Residue replacements in a minibinder against a STAS/SEC14 domain-containing protein

The target was a STAS/SEC14 domain-containing protein from Pseudoalteromonas xiamenensis, or possibly one domain of it. The site lay along a strand near its N terminus and took in the preceding loop and a neighbouring helix.

Target sequence: MPHRERPFFYTTEFEKESLLLRAKATGHGKAEEVKQMFDVLTLIAKENNLTKLLINVEELTLDYSSEKMIDILYHIEQQHLDISIARIINQNEFKNDLIELFAEKHNLKIKNFTCEAPAIEWLNSQ

Starting minibinder, 69 residues: MRYQLVLIIVDEDRGIVRIIFASAEDPRARREVEREYEAARRRGLEAPLLYVEPSDERVAAVLARLLRR

Folding the sequences together gives this model.
């Protein structure tokens, strides 16, 4: 099935008594799906007093324009979240660079990593 | 975006909560959820499965209610 897009789905997991929400997202994510996923993950974190999000997006394709990515990032900024977000990516591409540049400019605690260990170290230092 | 399947797996002995979100309209996504459901059932875990509309308010409200239990 070489031309069929992989379905968007995501999983999340946390241990009671921890501050860390782990997540993994896969497939082709449309802008509305990714925005909704973020809203759901942050609600779960808020309701369970989790302050750190580690999300693996190595198998996630952001199937939308950079303009829509910016719209999602403004949405995130407007939530005034008190969580730190580490994203595990498999390669540098423009949308990943855009996310880090936006986060730096807007003072958001969002950062990209290629390995889990440095990501966890960063989350623990925030 | 169409309806989502949401599978919530609570492992009380380990203190772990796992939640799986998948598009209900994609057979491959449904199979992934079914695999996880069967695995949780074989372990004797409570694993409610929900079929929810993809509106932000409805998905968020359902999850908030379930996680407060």
């Amino acid at each position: 099935m070489p031309h069929r897009e992989r379905p968007f789905f995501y999983t999340t997991e946390f241990e009671k008594e921890s501050l860390l929400l782990r997540a993994k997202a896969t497939g082709h994510g449309k802008a509305e799906e990714v925005k909704q996923m973020f809203d759901v993950l942050t609600l779960i974190a808020k309701e369970n007093n989790l302050t750190k999000l580690l999300i693996n997006v190595e198998e996630l394709t952001l199937d939308y324009s950079s303009e829509k990515m910016i719209d999602i990032l403004y949405h995130i900024e407007q939530q005034h979240l008190d969580i730190s977000i580490a994203r595990i990516i498999n390669q540098n591409e423009f949308k990943n660079d855009l996310i880090e540049l936006f986060a730096e400019k807007h003072n958001l605690k969002i950062k990209n990593f290629t390995c889990e260990a440095p990501a966890i170290e960063w989350l623990n230092s925030q | 975006m169409r309806y989502q399947l949401v599978l919530i797996i609570v492992d009380e002995d380990r203190g772990i909560v796992r939640i799986i979100f998948a598009s209900a309209e994609d057979p491959r996504a449904r199979r992934e959820v079914e695999r996880e459901y069967e695995a949780a059932r074989r372990r004797g875990l409570e694993a409610p499965l929900l079929y929810v509309e993809p509106s932000d308010e409805r998905v968020a409200a359902v999850l908030a209610r379930l996680l407060r239990r």

All structures and binding changes were predicted computationally, and none was measured experimentally. Initially, the binder's second strand lay against the target's, with binder G15, V17, I19 and F21 forming backbone hydrogen bonds to target K16, F14, T12 and Y10, respectively. Its first helix covered target P7 and F9. Each mutant was made from, and compared with, the best binder so far, termed the incumbent.

(1) R18→L and S55→G were combined. R18, on the second strand, had grazed target T11, T12 and E13, and loop residue S55 had grazed target Q36. The pair was predicted to weaken binding and was dropped. The mutant could not be placed reliably on the target, leaving the cause unclear.

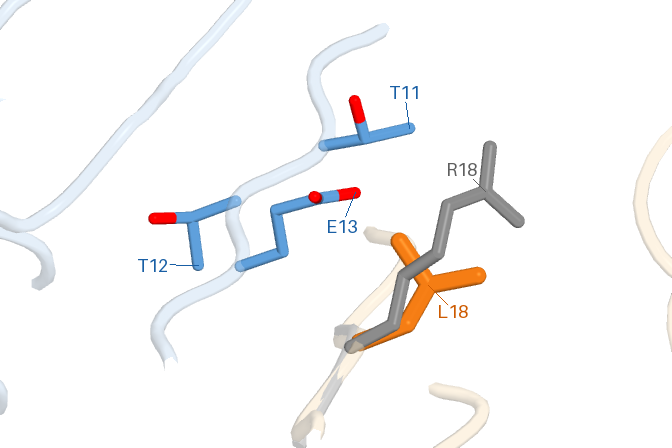
R18→L beside target T11, T12 and E13, with the old side chain in gray, the new one in orange and target residues in blue. Each close-up shows one of several predicted models, with close polar atoms joined by dashes; the text goes by what most predictions agree on, which may be fewer bonds.

(2) E57→R reversed a charge in the second helix, where E57 had made no persistent target contact. It was predicted to strengthen binding and was retained. R57 also lacked a stable partner, and binder I19 lost contact with target I44. The contacts did not explain the gain, although longer-range attraction to acidic target residues may have contributed.

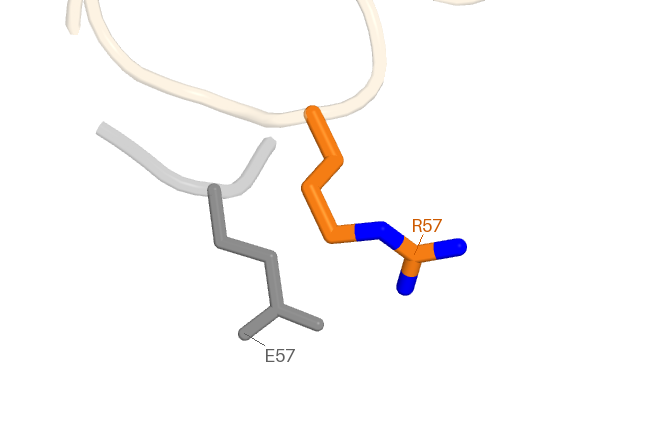
E57→R, with the old binder superposed on the new pose and no target residue near enough to draw.

(3) V17→L altered a second-strand residue that had both packed against target F14 and hydrogen-bonded to its backbone. The replacement was predicted to weaken binding greatly, so valine stayed. No reliable binding mode emerged. Valine, being β-branched, favors strands and may have supported the pairing better than the longer leucine.

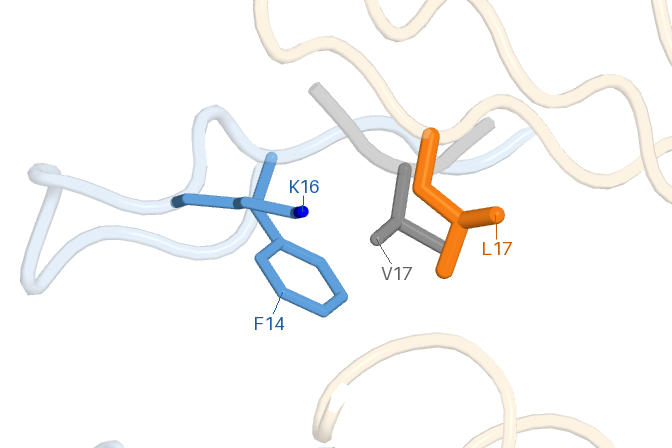
V17→L beside target F14 and K16.

(4) L63→V and L67→R modified the second helix, where L63 had brushed target N48 and L67 had rested on target K16. Together they were predicted to weaken binding and were discarded. V63 met target F14, while R67 packed against target F14, K16 and N48 and hydrogen-bonded to the target backbone. Loss of a salt bridge between binder R18 and target E13, or positive charge beside target K16, may have outweighed these additions.

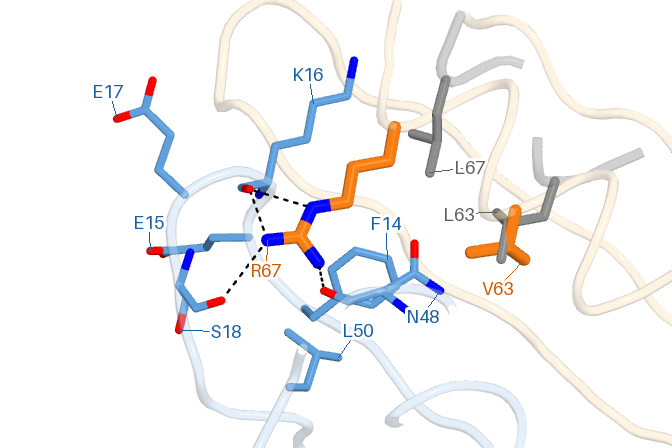
L67→R and L63→V amid target residues including F14, K16, S18 and N48.

(5) This mutant carried I16→V, R28→E and L63→D. Strand residue I16 had contacted target E13, R28 in the first helix had lain on target P7 near the like-charged R6, and L63 had skimmed target N48. Binding was predicted to weaken, and the incumbent stood. V16 and E28 preserved the packing, but D63 had no lasting contact, and binder R18 and I19 lost side-chain interactions with target E13 and T12. Placing a carboxylate near a hydrophobic surface was one possible cost.

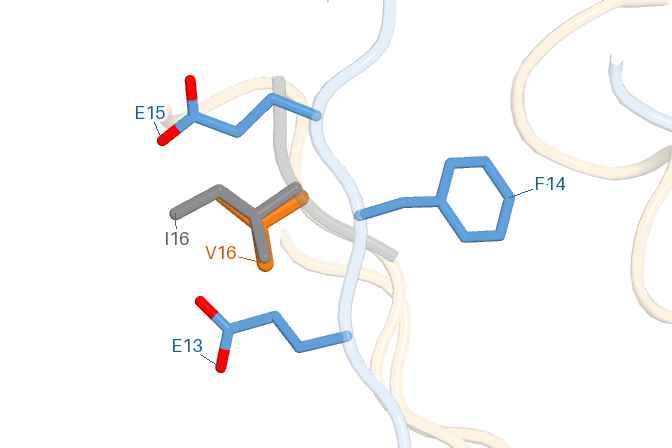
I16→V beside target E13, F14 and E15.

(6) G15→M and R18→I changed the second strand, where G15 had bonded to the backbone of target K16 and R18 had formed a salt bridge with target E13. The pair was predicted to weaken binding sharply and was rejected. M15 packed against K16 without the backbone bond, I18 only grazed target T12, and binder V17 lost its bond to target F14. This end of the pairing had apparently frayed, though neither replacement could be singled out.

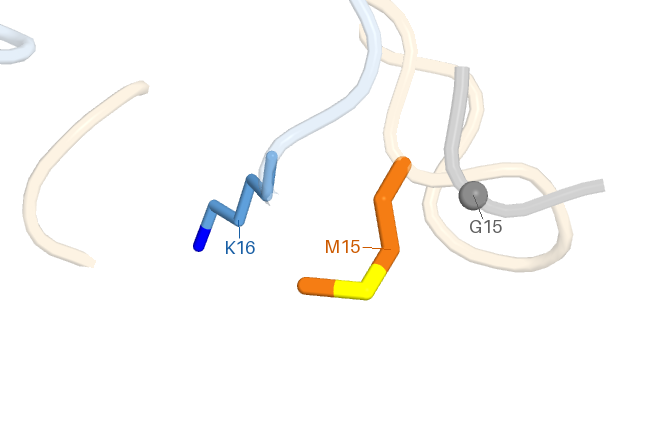
G15→M beside target K16.

(7) I19→M and I20→V replaced adjacent strand residues. I19 had packed against and hydrogen-bonded to target T12, while I20 had touched target F9 and T11. Predicted binding strengthened, and this mutant became the incumbent. M19 kept only the backbone bond and V20 only the T11 contact. Binder R18 gained packing against target T11, whereas binder A22 and D26 lost theirs against target F9 and P7, so the contacts offered no clear explanation.

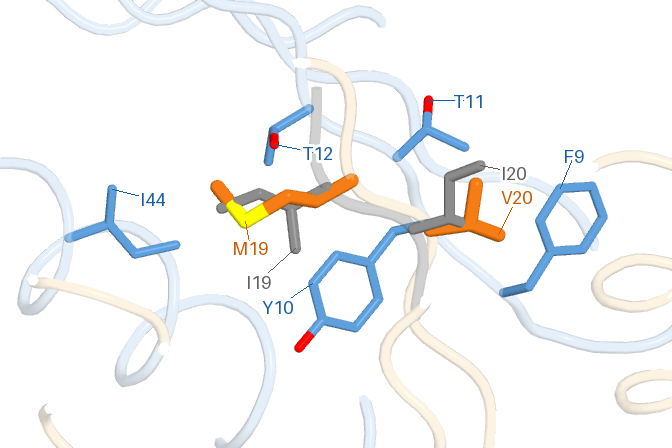
I19→M and I20→V with target F9, Y10, T11, T12 and I44.

(8) E25→A, A29→G and L67→M were made together. Loop residue E25 had had no regular partner, A29 had lightly touched target P7 and F8, and L67 had lain against target F14 and N48. The set was predicted to weaken binding and was not kept. A25 and G29 made little or no contact, while M67 kept F14 and exchanged N48 for target K16. Glycine may have destabilized the first helix.

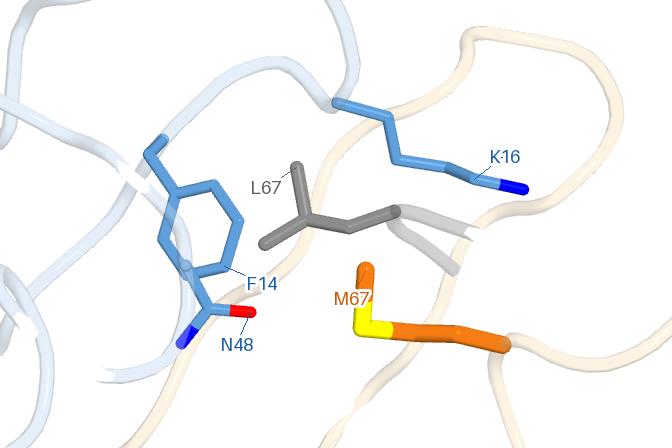
L67→M with target F14, K16 and N48, the old binder superposed on the new pose.

(9) S23→N was paired with L63→V. Strand residue S23 had made no consistent contact, and L63 by now packed against target F14 and N48. The combination was predicted to strengthen binding and was carried forward. N23 merely brushed target F8, as V63 did target F14, leaving the gain unexplained. The result suggested that L67→R had been the liability in mutant 4, although the backgrounds differed.

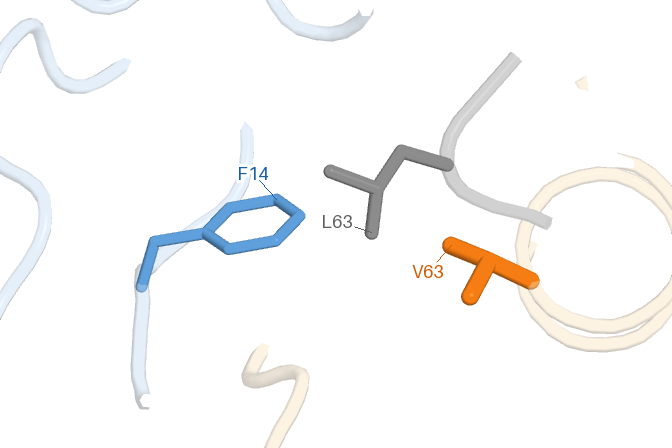
L63→V beside target F14, the old binder superposed on the new pose.

(10) Q4→L and R18→F affected the first and second strands. Q4 had grazed target Y10 and Q36, and R18 had held its salt bridge to target E13. These replacements were predicted to strengthen binding, and both were adopted. L4 remained peripheral, while F18 packed against target T11. Binder I16, F21 and R28 gained contacts with target E15, T12 and R4, respectively, as some other packing was lost. A flat ring may have covered the target strand better than leucine or isoleucine had, but none was tested alone.

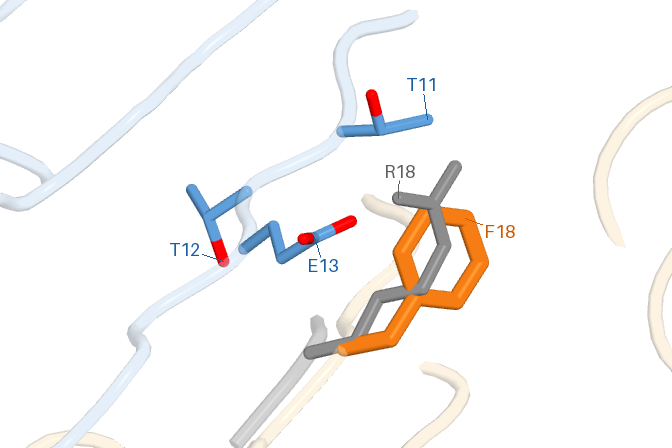
R18→F beside target T11, T12 and E13.

(11) R28→K exchanged an arginine that had touched target P7 and the like-charged R4 and hydrogen-bonded to the backbone of target E5. Predicted binding was essentially unchanged, and arginine stayed. K28 retained only the P7 contact, suggesting that the other interactions mattered little or had been offset by repulsion.

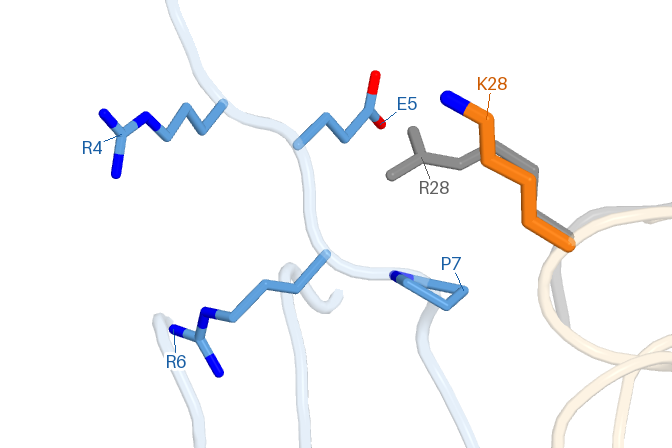
R28→K beside target R4, E5, R6 and P7.

(12) A29→R and V63→Y enlarged a residue in each helix. A29 had skimmed target P7 and F8, and V63 had sat against target F14 and N48. The pair was predicted to weaken binding substantially and was discarded. R29 formed a salt bridge with target E33 and bonded to the backbone of target F8, while Y63 hydrogen-bonded to target T12 and contacted target F14, L21, I44 and N48. Despite these additions, the bulk may have strained the fit.

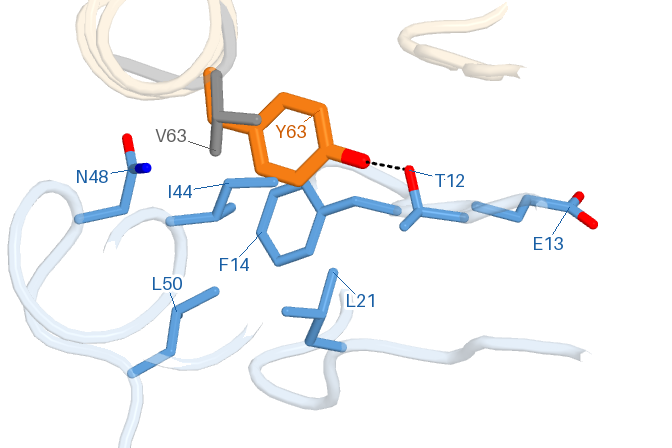
V63→Y amid target residues including T12, F14, L21, I44 and N48.

(13) This mutant combined L7→A, S55→G and R69→S. L7, in the first strand, had lacked a stable target contact, S55 had grazed target L43, and the backbone of terminal R69 had bonded to target K16. Binding was predicted to strengthen, and all three were retained. Their own contacts were unchanged, but binder V63 gained packing against target I44, while binder R28 and L66 lost interactions with target R4 and K16. The second helix may have settled more favorably.

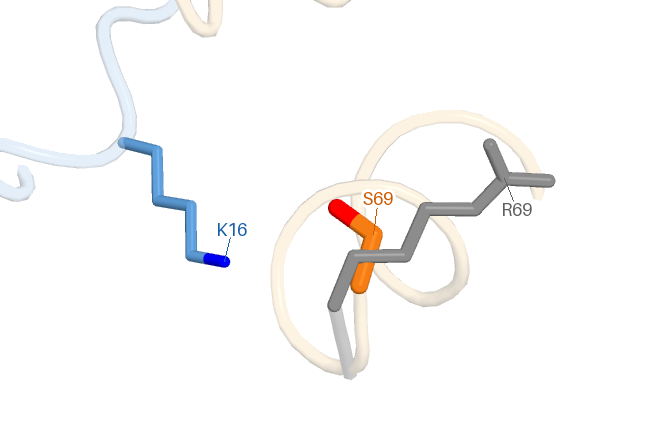
R69→S beside target K16.

(14) F18→Y and M19→Q added polar groups to the second strand, where F18 had covered target T11 and E13 and M19 had paired with target T12. The prediction was for little change in binding, and the incumbent remained. Both positions kept their contacts, although binder V63 lost target I44. Preserving a ring at 18 and an unbranched stem at 19 may have sufficed.

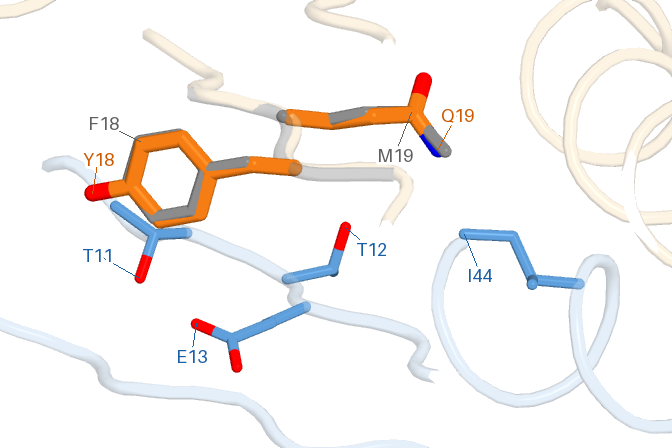
M19→Q and F18→Y with target T11, T12, E13 and I44.

(15) M19→L alone altered the residue paired with target T12. It was predicted to weaken binding and was dropped. The backbone bond persisted, and binder V63 again lost target I44, a loss tolerated in mutant 14. Leucine's branched shape may have fitted less well than the more flexible methionine or glutamine.

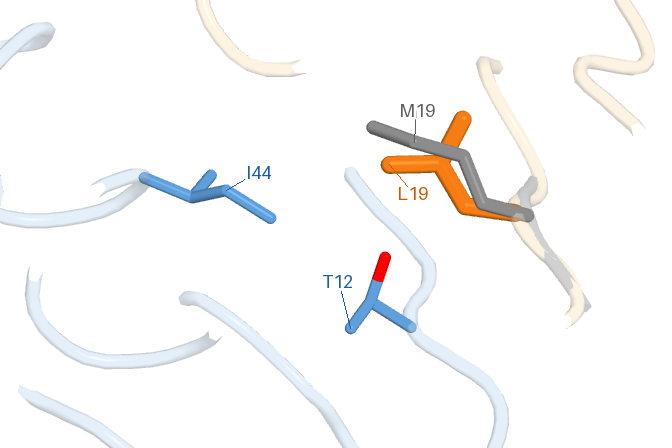
M19→L beside target T12 and I44.

(16) V20→T, E32→M and G55→L were introduced together. V20 had contacted target T11, E32 in the first helix had rested on target F9, and G55 had brushed target L43. Predicted binding weakened greatly, and none was kept. T20 added target F9 and M32 added target P7, while L55 had no lasting partner. The binder shifted, gaining some packing but losing other contacts, including a salt bridge between its R57 and target E47. This displacement plausibly contributed to the decline.

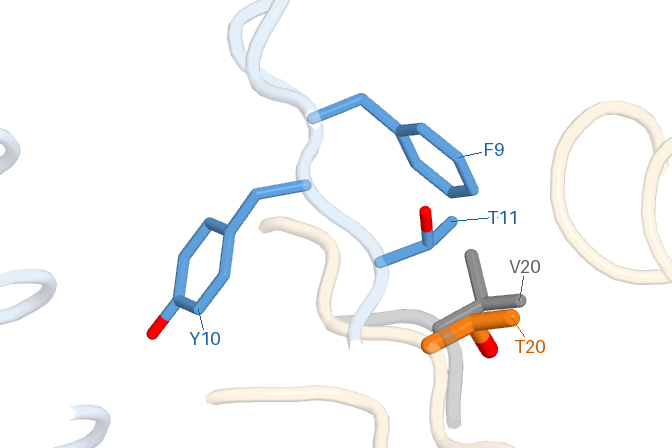
V20→T beside target F9, Y10 and T11.

(17) V20→G accompanied L66→F. V20 had packed against target T11, and L66, in the second helix, against target F14 and K16. The pair was predicted to weaken binding and was rejected. G20 scarcely reached the target, F66 kept only K16, and binder V63 lost target F14 and I44. Glycine may have loosened the strand, or phenylalanine may have displaced the helix.

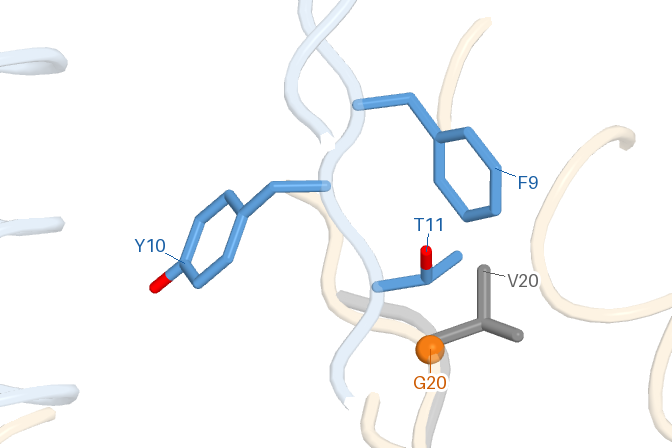
V20→G beside target F9, Y10 and T11.

Mutant 13 was the best design overall, with a confidently modelled interface and much stronger predicted binding than the start. It carried Q4→L, L7→A, R18→F, I19→M, I20→V, S23→N, S55→G, E57→R, L63→V and R69→S.

Final sequence: MRYLLVAIIVDEDRGIVFMVFANAEDPRARREVEREYEAARRRGLEAPLLYVEPGDRRVAAVVARLLRS

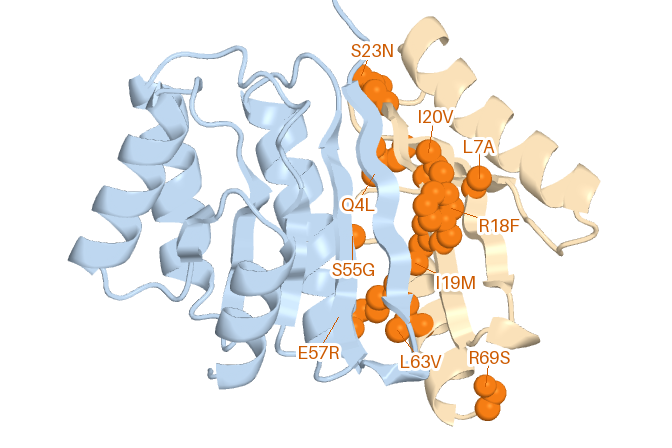
The final complex, with the target in pale blue, the binder in pale orange and side chains that differ from the start as orange spheres.

Overall, the predictions favored a binder strand paired through positions 15, 17, 19 and 21 with target K16, F14, T12 and Y10. Its preferred residues were glycine at 15, valine at 17 and 20, an aromatic at 18 and a flexible chain such as methionine at 19, with the unvaried F21 covering target Y10 and V40. In the second helix, they favored aliphatic residues at 63, 66 and 67 around target F14, and arginine at 57, which ultimately paired with target E47. They disfavored leucine at 17 or 19 and, less certainly because replacements were combined, methionine at 15, glycine at 20 or 29, charge at 63 or 67, and aromatic bulk at 63 or 66. Extra contacts alone did not reliably strengthen predicted binding.